Target, the PTS fructose transporter subunit IIB from the Terrabacteria group (possibly a single domain of it): MKKIVAICACPMGIAHTYMAADAIEEAANELGYQVKVETQGASGIEDKLSPKDIKEADLIMIASAVKISQSNRLEGYEDKIVKVELKQAINNSLNIIKEHI

Starting binder, a nanobody of 126 residues: EVQLVESGGGLVQPGGSLRLSCAASGFTNPAPVMYWVRQAPGKGLEWVATIRINPSITYYVDSVKGRFTISRDNAKKSLYLQMNSLRAEDTAVYYCARAEYIEDSGGYFDGYTEYRGQGTLVTVSS

The predicted pose of the binder on its target:
């Protein structure tokens, strides 16, 4: 089974971060893929991606309007990384995932 | 035409409890994200709590964790805040808010909007 991981962040961390997370999860579930989405919102980092999560992922989506925290975890996995704007993740995650997995 | 109306505020002693409600009208769908913000006298807005479309997924500012519980009813499009163990620093006007992404005229989902009510006053005082 294919696995998608994502990191979502925005400046205020109240709404856009979670809208993007919801959209990515919904798209992955529709495609029958395993999914884990880390959010870096107003409450801090939630559902933090482990080294194992990153290593096992077939796709790493970065949906962020700010620099994400602890980005060094992603070093060496650049071939799997797709960086997208938050509004594209919110509106178009299904197509983005299909195009890259 | 769309409206959010908060209720349930009032005067309460420290250690007391209040339950805030937020009634929605004019909306056709439940919001992807709903949240509470508050404004203490002479201060800026402070985020309090957020709830996702899956109501089991919630987030809180550290100062209210363990004391406040956010909840929602997606069928009614309503939002609630149970506030326990209230403290003087919780004194504020509490606003219900919902966020959603809107289509622009070109068919792109390029807009973001927030709807916010008029607020309900919570005063925690001896």
């Amino acid at each position: 089974m294919k696995k998608i991981v994502a990191i979502c962040a925005c400046p205020m961390g109240i709404a856009h971060t979670y809208m993007a997370a919801d959209a990515i999860e919904e798209a992955a579930n529709e495609l029958g893929y395993q999914v884990k989405v880390e959010t870096q919102g107003a409450s801090g980092i939630e559902d933090k991606l482990s080294p194992k999560d990153i290593k096992e992922a077939d796709l790493i989506m970065i949906a962020s309007a700010v620099k994400i925290s602890q980005s060094n975890r992603l070093e060496g996995y650049e071939d799997k990384i797709v960086k997208v704007e938050l509004k594209q993740a919110i509106n178009n995650s299904l197509n983005i995932i299909k195009e890259h997995i | 035409e769309v409206q959010l109306v908060e209720s349930g505020g009032g005067l309460v002693q420290p250690g007391g409890s209040l339950r805030l409600s937020c009634a929605a009208s004019g909306f056709t769908n439940p919001a992807p994200v709903m949240y509470w913000v508050r404004q203490a006298p002479g201060k800026g807005l402070e985020w309090v709590a957020t709830i996702r479309i899956n109501p089991s997924i919630t987030y809180y500012v550290d100062s209210v964790k363990g004391r406040f519980t956010i909840s929602r009813d997606n069928a009614k499009k309503s939002l609630y805040l149970q506030m326990n163990s209230l403290r003087a620093e919780d004194t504020a006007v509490y606003y219900c808010a919902r966020a959603e992404y809107i289509e622009d005229s070109g068919g792109y989902f390029d807009g973001y909007t927030e709807y916010r009510g008029q607020g309900t006053l919570v005063t925690v005082s001896s």

The site centred on a helical stretch of the target bearing His16, Tyr18, Met19 and the acidic Asp22 and Glu25. In the binder's CDR2, Arg52 formed salt bridges with both acids and joined Thr50 and Tyr59 around target Tyr18. Binder Tyr35 and framework Trp47 covered Ile14 in a target loop, while CDR3 reached target His16, Lys87, Ile90 and Asn91. Numbering is sequential along each chain and follows no antibody scheme.

All structures and effects on binding came from computation, not experiment. Each candidate carried one change to the template, meaning the best design up to that point.

## Candidate 1: E103P

Binder Glu103, in CDR3, had no lasting contact with the target. Here E103P kept predicted binding steady. The proline grazed target Asn91, and binder Val33 and Tyr35 gained packing while Phe109 lost its backbone hydrogen bond to that asparagine. These shifts may have offset one another, and the template stayed unchanged.

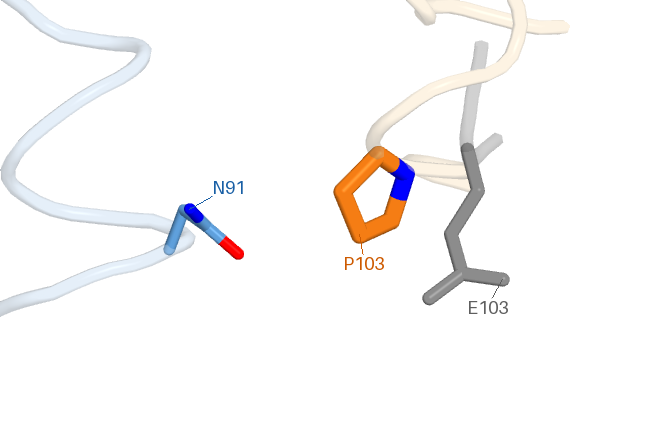
E103P beside target Asn91, with the old side chain in gray, the new one in orange and the target in blue. Dashes in these pictures mark polar contacts in a single prediction; only those that persist from model to model count as bonds in the text.

## Candidate 2: Y101P

Binder Tyr101, also in CDR3, rested against target Ile90. The Y101P variant was expected to bind on par with the template and was not kept. Proline still met Ile90 and also reached target Met19, suggesting that a small nonpolar ring could stand in for the aromatic one.

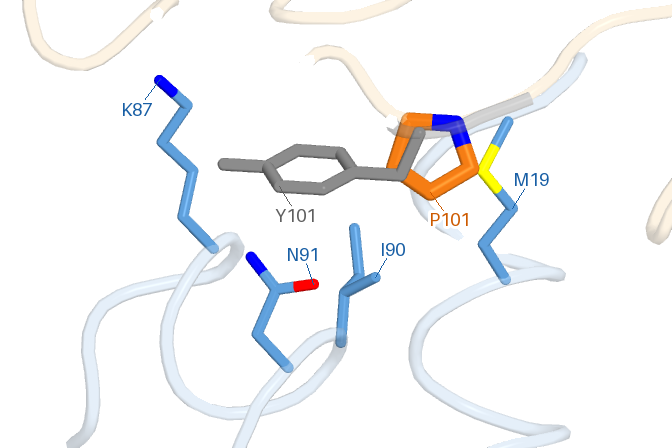
Y101P with target Met19, Lys87, Ile90 and Asn91.

## Candidate 3: I53P

Binder Ile53, in CDR2, made only glancing contact with target Asp22. With I53P, modelled affinity fell, and the change was dropped. No reliable bound structure emerged. Proline restricts the backbone and may have distorted the loop next to binder Arg52.

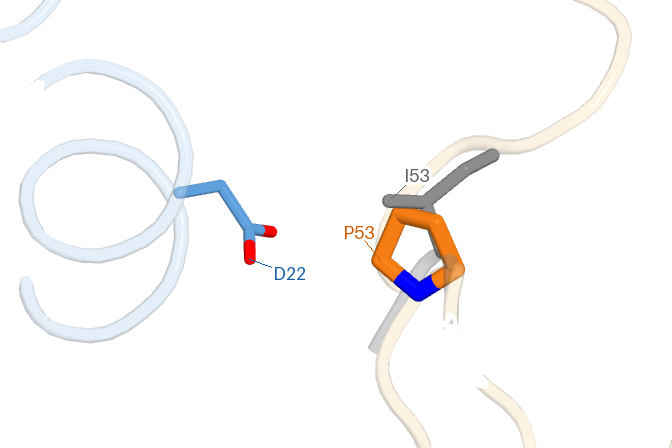
I53P beside target Asp22.

## Candidate 4: R52H

Binder Arg52 lay against target Tyr18 and paired with Asp22 and Glu25. R52H against the template gave a large predicted advantage to the template. The variant could not be placed with confidence. Histidine is shorter and mostly uncharged at neutral pH, so it probably could not hold both acids.

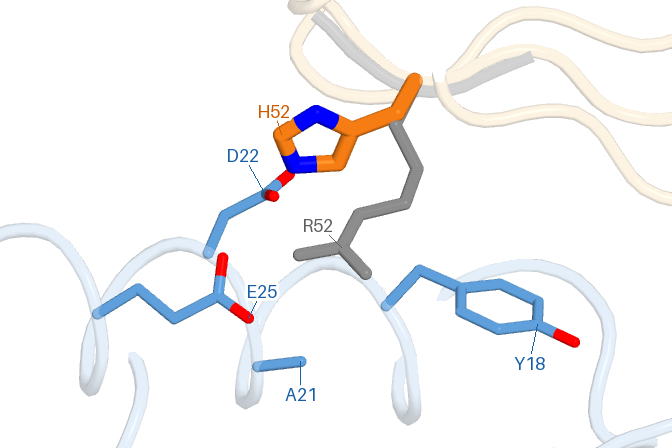
R52H laid onto the template's pose, with target Tyr18, Ala21, Asp22 and Glu25.

## Candidate 5: T50K

Binder Thr50 sat against target Tyr18. When the binder took on T50K, its modelled engagement was preserved. Lysine retained that packing, hydrogen-bonded to target Tyr18 and Ser43, and formed a salt bridge with Glu46. However, binder Tyr35 lost target Ile14 and binder Trp47 lost target Ala42. The polar gains may have been paid for in nonpolar packing, and threonine stayed.

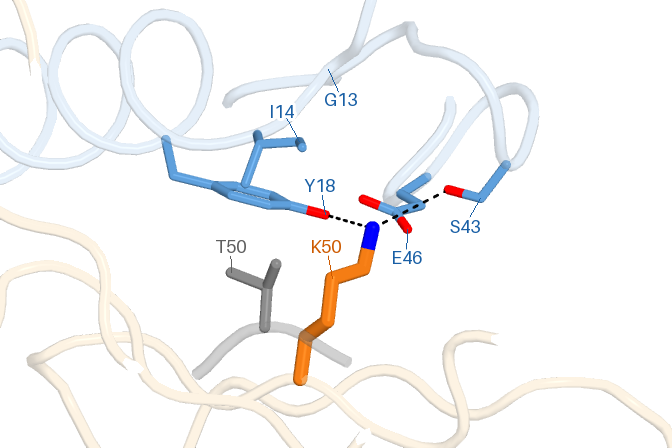
T50K among target Gly13, Ile14, Tyr18, Ser43 and Glu46.

## Candidate 6: F109P

Binder Phe109, in CDR3, had a backbone hydrogen bond to target Asn91. Here F109P lowered predicted binding and was set aside. Its bound geometry was uncertain. Candidate 1 had lost the same bond at no net cost, so an altered loop shape or the missing aromatic ring seemed a likelier cause.

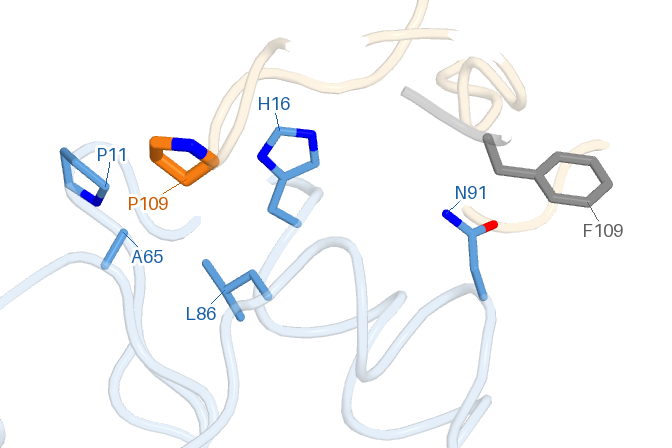
F109P laid onto the template's pose, with target Pro11, His16, Ala65, Leu86 and Asn91.

## Candidate 7: Y101N

This change replaced binder Tyr101, the neighbour of target Ile90, with a small polar residue. The Y101N variant was predicted to bind about as well as the template, which was retained. Asparagine only brushed target Met19, while binder Val33 gained contact with target Ala15. As with proline, the result implied that little depended on the tyrosine ring in this template.

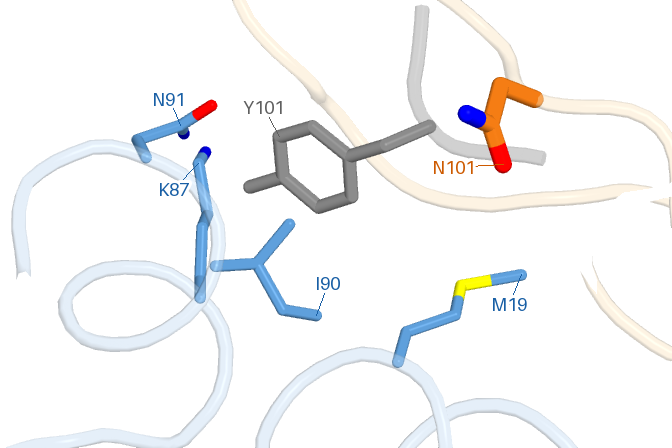
Y101N with target Met19, Lys87, Ile90 and Asn91.

## Candidate 8: D110Y

Binder Asp110, in CDR3, formed a salt bridge with target Lys87. With D110Y, computed affinity stayed about where it was. Tyrosine made only marginal contact with the lysine, so the ion pair apparently contributed little, as is common when water competes for the charges. Aspartate remained in the template.

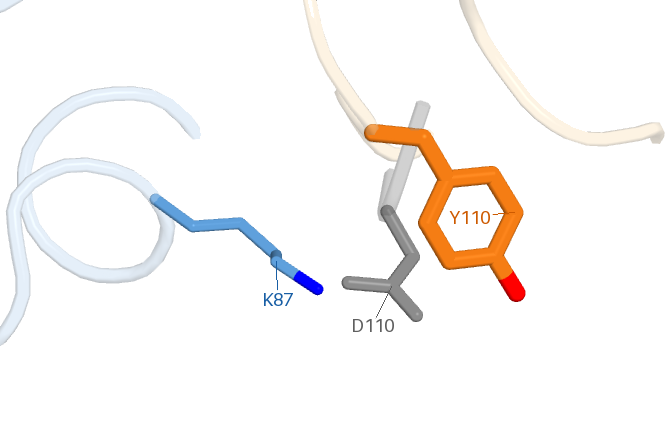
D110Y beside target Lys87.

## Candidate 9: I57K

Binder Ile57, in CDR2, had no consistent partner on the target. I57K against the template gave the advantage in predicted binding to the variant. Lysine formed a salt bridge with Asp47 in a target loop. Its length and charge probably recruited an unused acid without sacrificing an existing contact. I57K was carried forward.

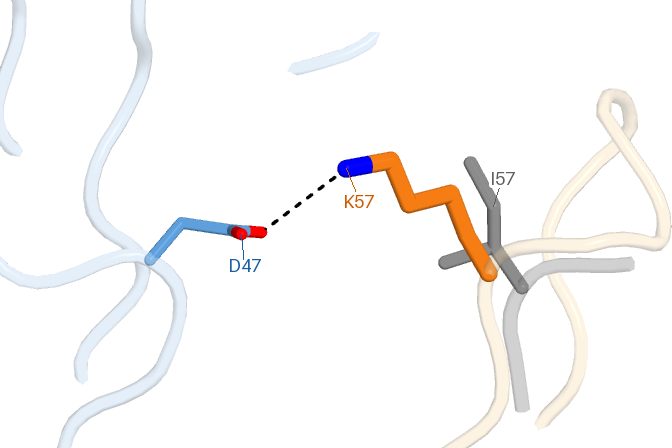
I57K beside target Asp47.

## Candidate 10: I53K

In the new template, binder Ile53 still only skimmed target Asp22. When the binder took on I53K, its predicted engagement was enhanced. Lys53 made a backbone hydrogen bond to Asp22 and a salt bridge with target Glu26. Binder Val33 gained target Met19, although CDR3 lost contacts with target Ala15, Ile90 and Asn91. A better charge match to the acidic helix face presumably outweighed those losses, and I53K joined the template.

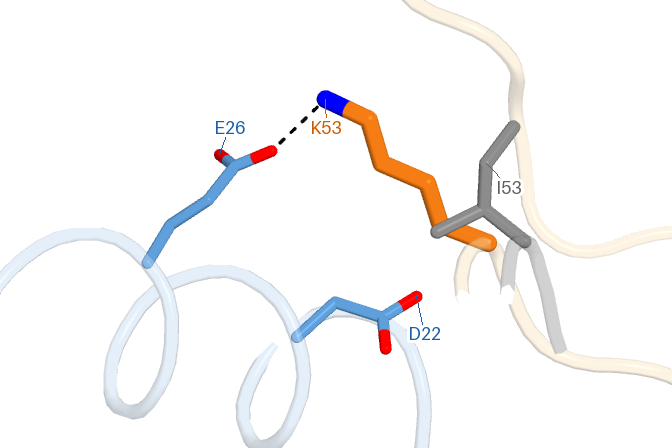
I53K with target Asp22 and Glu26.

## Candidate 11: D104N

Binder Asp104, in CDR3, made no persistent target contact. Here D104N left computed binding essentially unchanged and was not adopted. Asparagine found no partner either, though binder Tyr112 picked up target Ile90. The charge at this position seemed to matter little.

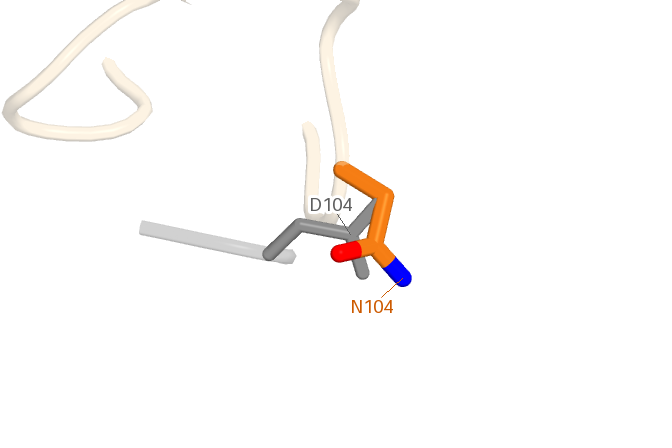
D104N with the old binder laid onto the new pose and no target residue near enough to draw.

## Candidate 12: T50N

Binder Thr50 now hydrogen-bonded to the backbone of target Ile14 as well as touching Tyr18. The T50N variant was expected to bind far more weakly than the template. Asparagine kept the hydrogen bond but leaned on Ile14 instead of Tyr18, and binder Lys53 lost its backbone bond to target Asp22. Leaving Tyr18 may have unsettled the seating of CDR2.

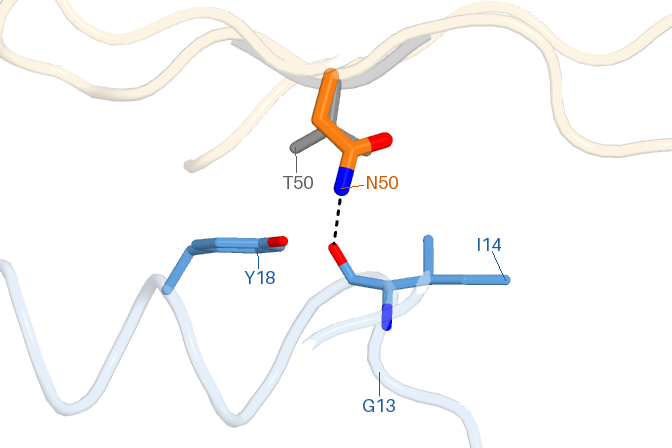
T50N with target Gly13, Ile14 and Tyr18.

## Candidate 13: K53R

Binder Lys53 engaged target Asp22 through a backbone hydrogen bond and Glu26 through a salt bridge. With K53R, modelled affinity held level. Arginine reproduced both interactions, suggesting that either long, positive side chain suited the position. Lysine was kept.

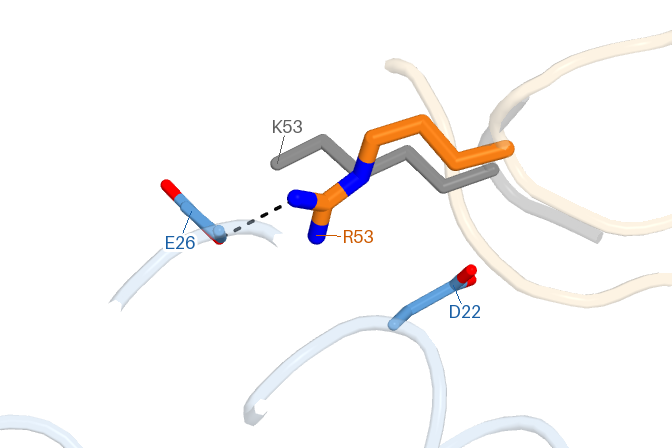
K53R with target Asp22 and Glu26.

## Candidate 14: R52K

Binder Arg52 lay along target Tyr18, Ala21 and Asp22, with salt bridges to Asp22 and Glu25. Between R52K and the template, predicted binding heavily favored the template. The variant yielded no trustworthy pose. Positive charge alone was apparently insufficient, perhaps because arginine's broad guanidinium group can span two carboxylates more readily than lysine's amine.

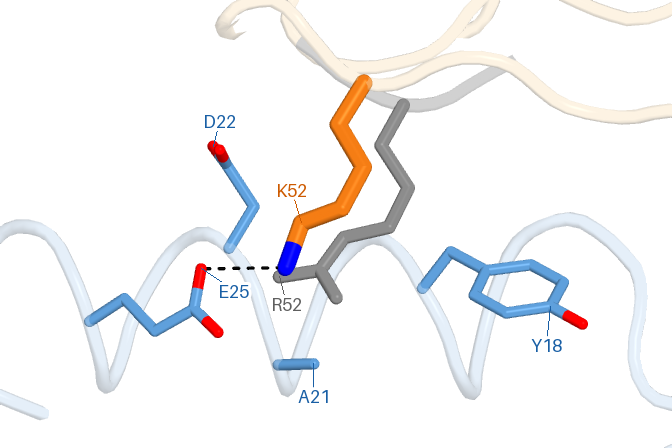
R52K with target Tyr18, Ala21, Asp22 and Glu25.

## Candidate 15: R52N

This change put a short, neutral amide in place of the same arginine and its bridges to target Asp22 and Glu25. When the binder took on R52N, its computed engagement was severely impaired. There was no dependable structure to inspect. Together with histidine and lysine, asparagine pointed to a need for arginine's combined reach, charge and shape.

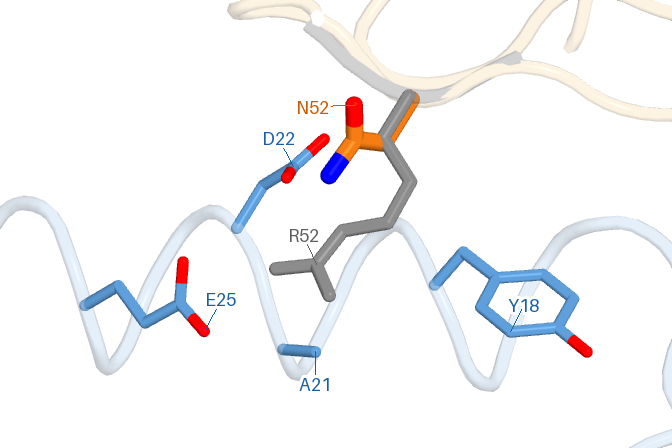
R52N laid onto the template's pose, with target Tyr18, Ala21, Asp22 and Glu25.

## Candidate 16: Y35R

Binder Tyr35, in CDR1, covered target Ile14 and Ala15. Here Y35R reduced predicted binding, so tyrosine stayed. Arginine touched only Ile14, which lost both its packing with binder Trp47 and its backbone bond with binder Thr50. A flexible, charged side chain probably fitted this nonpolar patch poorly and disturbed its neighbours.

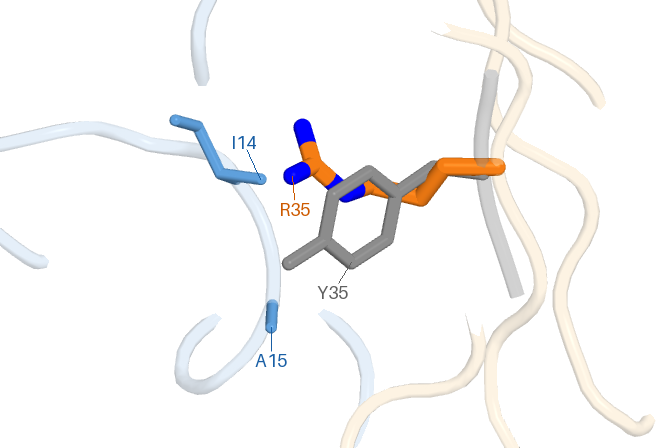
Y35R with target Ile14 and Ala15.

## Candidate 17: T50A

Binder Thr50 linked the backbone of target Ile14 with Tyr18. The T50A variant was predicted to bind much more weakly than the template. Alanine kept the Tyr18 contact but had no hydroxyl for the hydrogen bond. New contacts from binder Lys65 to target Glu46 and binder Tyr112 to target Ala15 did not compensate. The position seemed to need both Tyr18 packing and a polar anchor: threonine and, in the earlier template, lysine supplied both, whereas asparagine and alanine each lacked one.

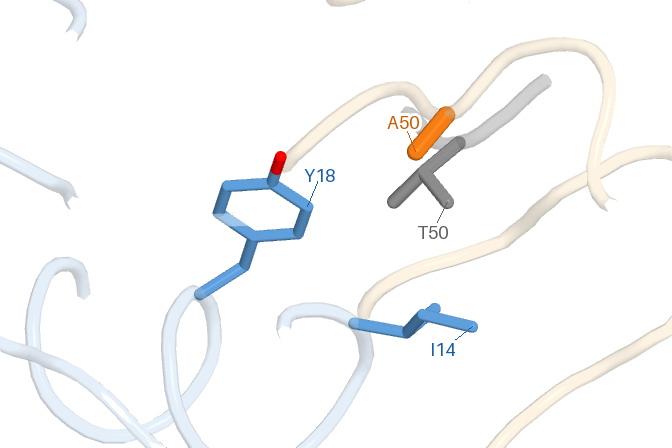
T50A with target Ile14 and Tyr18.

## Candidate 18: Y112L

Binder Tyr112, in CDR3, leaned on target His16. With Y112L, predicted affinity rose, and the change entered the template. Leucine itself had no stable target contact. Elsewhere in the binder, Glu100 gained a backbone hydrogen bond to target His16, Glu103 paired with target Lys87, and Phe109 settled against target Ile14. The benefit was probably indirect, with the smaller side chain letting CDR3 reseat.

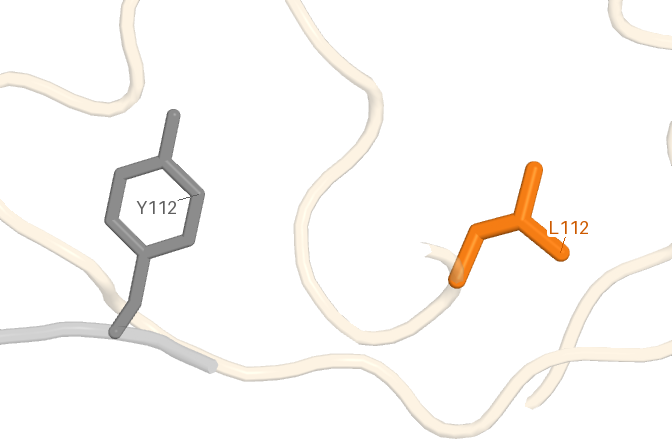
Y112L with the old binder laid onto the new pose and no target residue within drawing range.

## Candidate 19: E100D

Binder Glu100, in CDR3, held the new backbone hydrogen bond to target His16. E100D against the template gave the advantage in modelled binding to the template. Aspartate lost that bond and merely grazed target Met19. Binder Tyr35 and Leu112 gained packing, but Arg52 lost target Ala21, Ala99 lost target Met19, and Lys53 lost its bond to target Asp22. Shortening the side chain by one methylene may have shifted the fit of both CDR3 and CDR2.

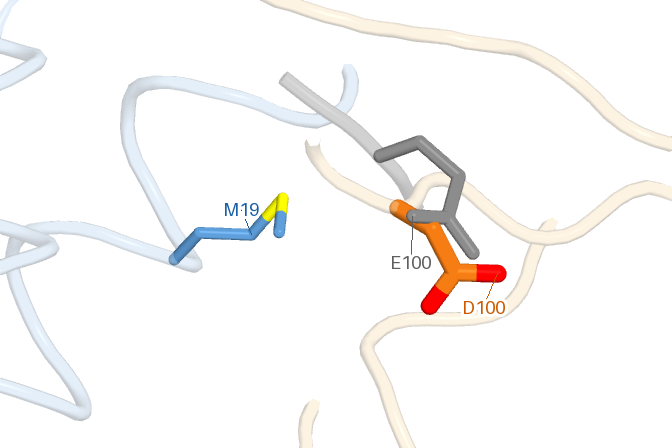
E100D beside target Met19.

## The resulting design

Candidate 18 was the best overall. It carried I53K, I57K and Y112L, had a confidently modelled interface, and was predicted to bind far better than the starting nanobody.

Its sequence: EVQLVESGGGLVQPGGSLRLSCAASGFTNPAPVMYWVRQAPGKGLEWVATIRKNPSKTYYVDSVKGRFTISRDNAKKSLYLQMNSLRAEDTAVYYCARAEYIEDSGGYFDGLTEYRGQGTLVTVSS

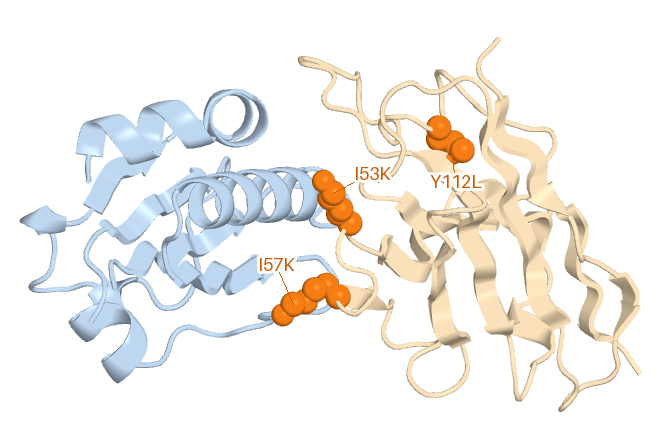
The whole final complex, with the target in pale blue, the binder in pale orange and the side chains from I53K, I57K and Y112L as orange spheres.

## What this target wants from a binder

The predictions favored a positively charged CDR2 facing the target's acids. Binder position 52 needed arginine against target Asp22 and Glu25. Position 53 suited lysine or arginine for target Glu26, and position 57 suited lysine for target Asp47.

Beside these charges, they favored a close fit around target Ile14, Ala15 and Tyr18. Binder Thr50 supplied both packing and a hydrogen bond, and Tyr35 supplied an aromatic surface, as did the untested Trp47 and Tyr59. In CDR3 they preferred glutamate to aspartate at 100, facing target His16, and leucine to tyrosine at 112. Positions 101, 103, 104 and 110 tolerated the changes tried, although all were tested before Y112L altered that loop's contacts.

The predictions argued against replacing binder Arg52, even with lysine, and against giving up either packing or polar bonding at 50. They also disfavored arginine at 35 and proline at 53 or 109.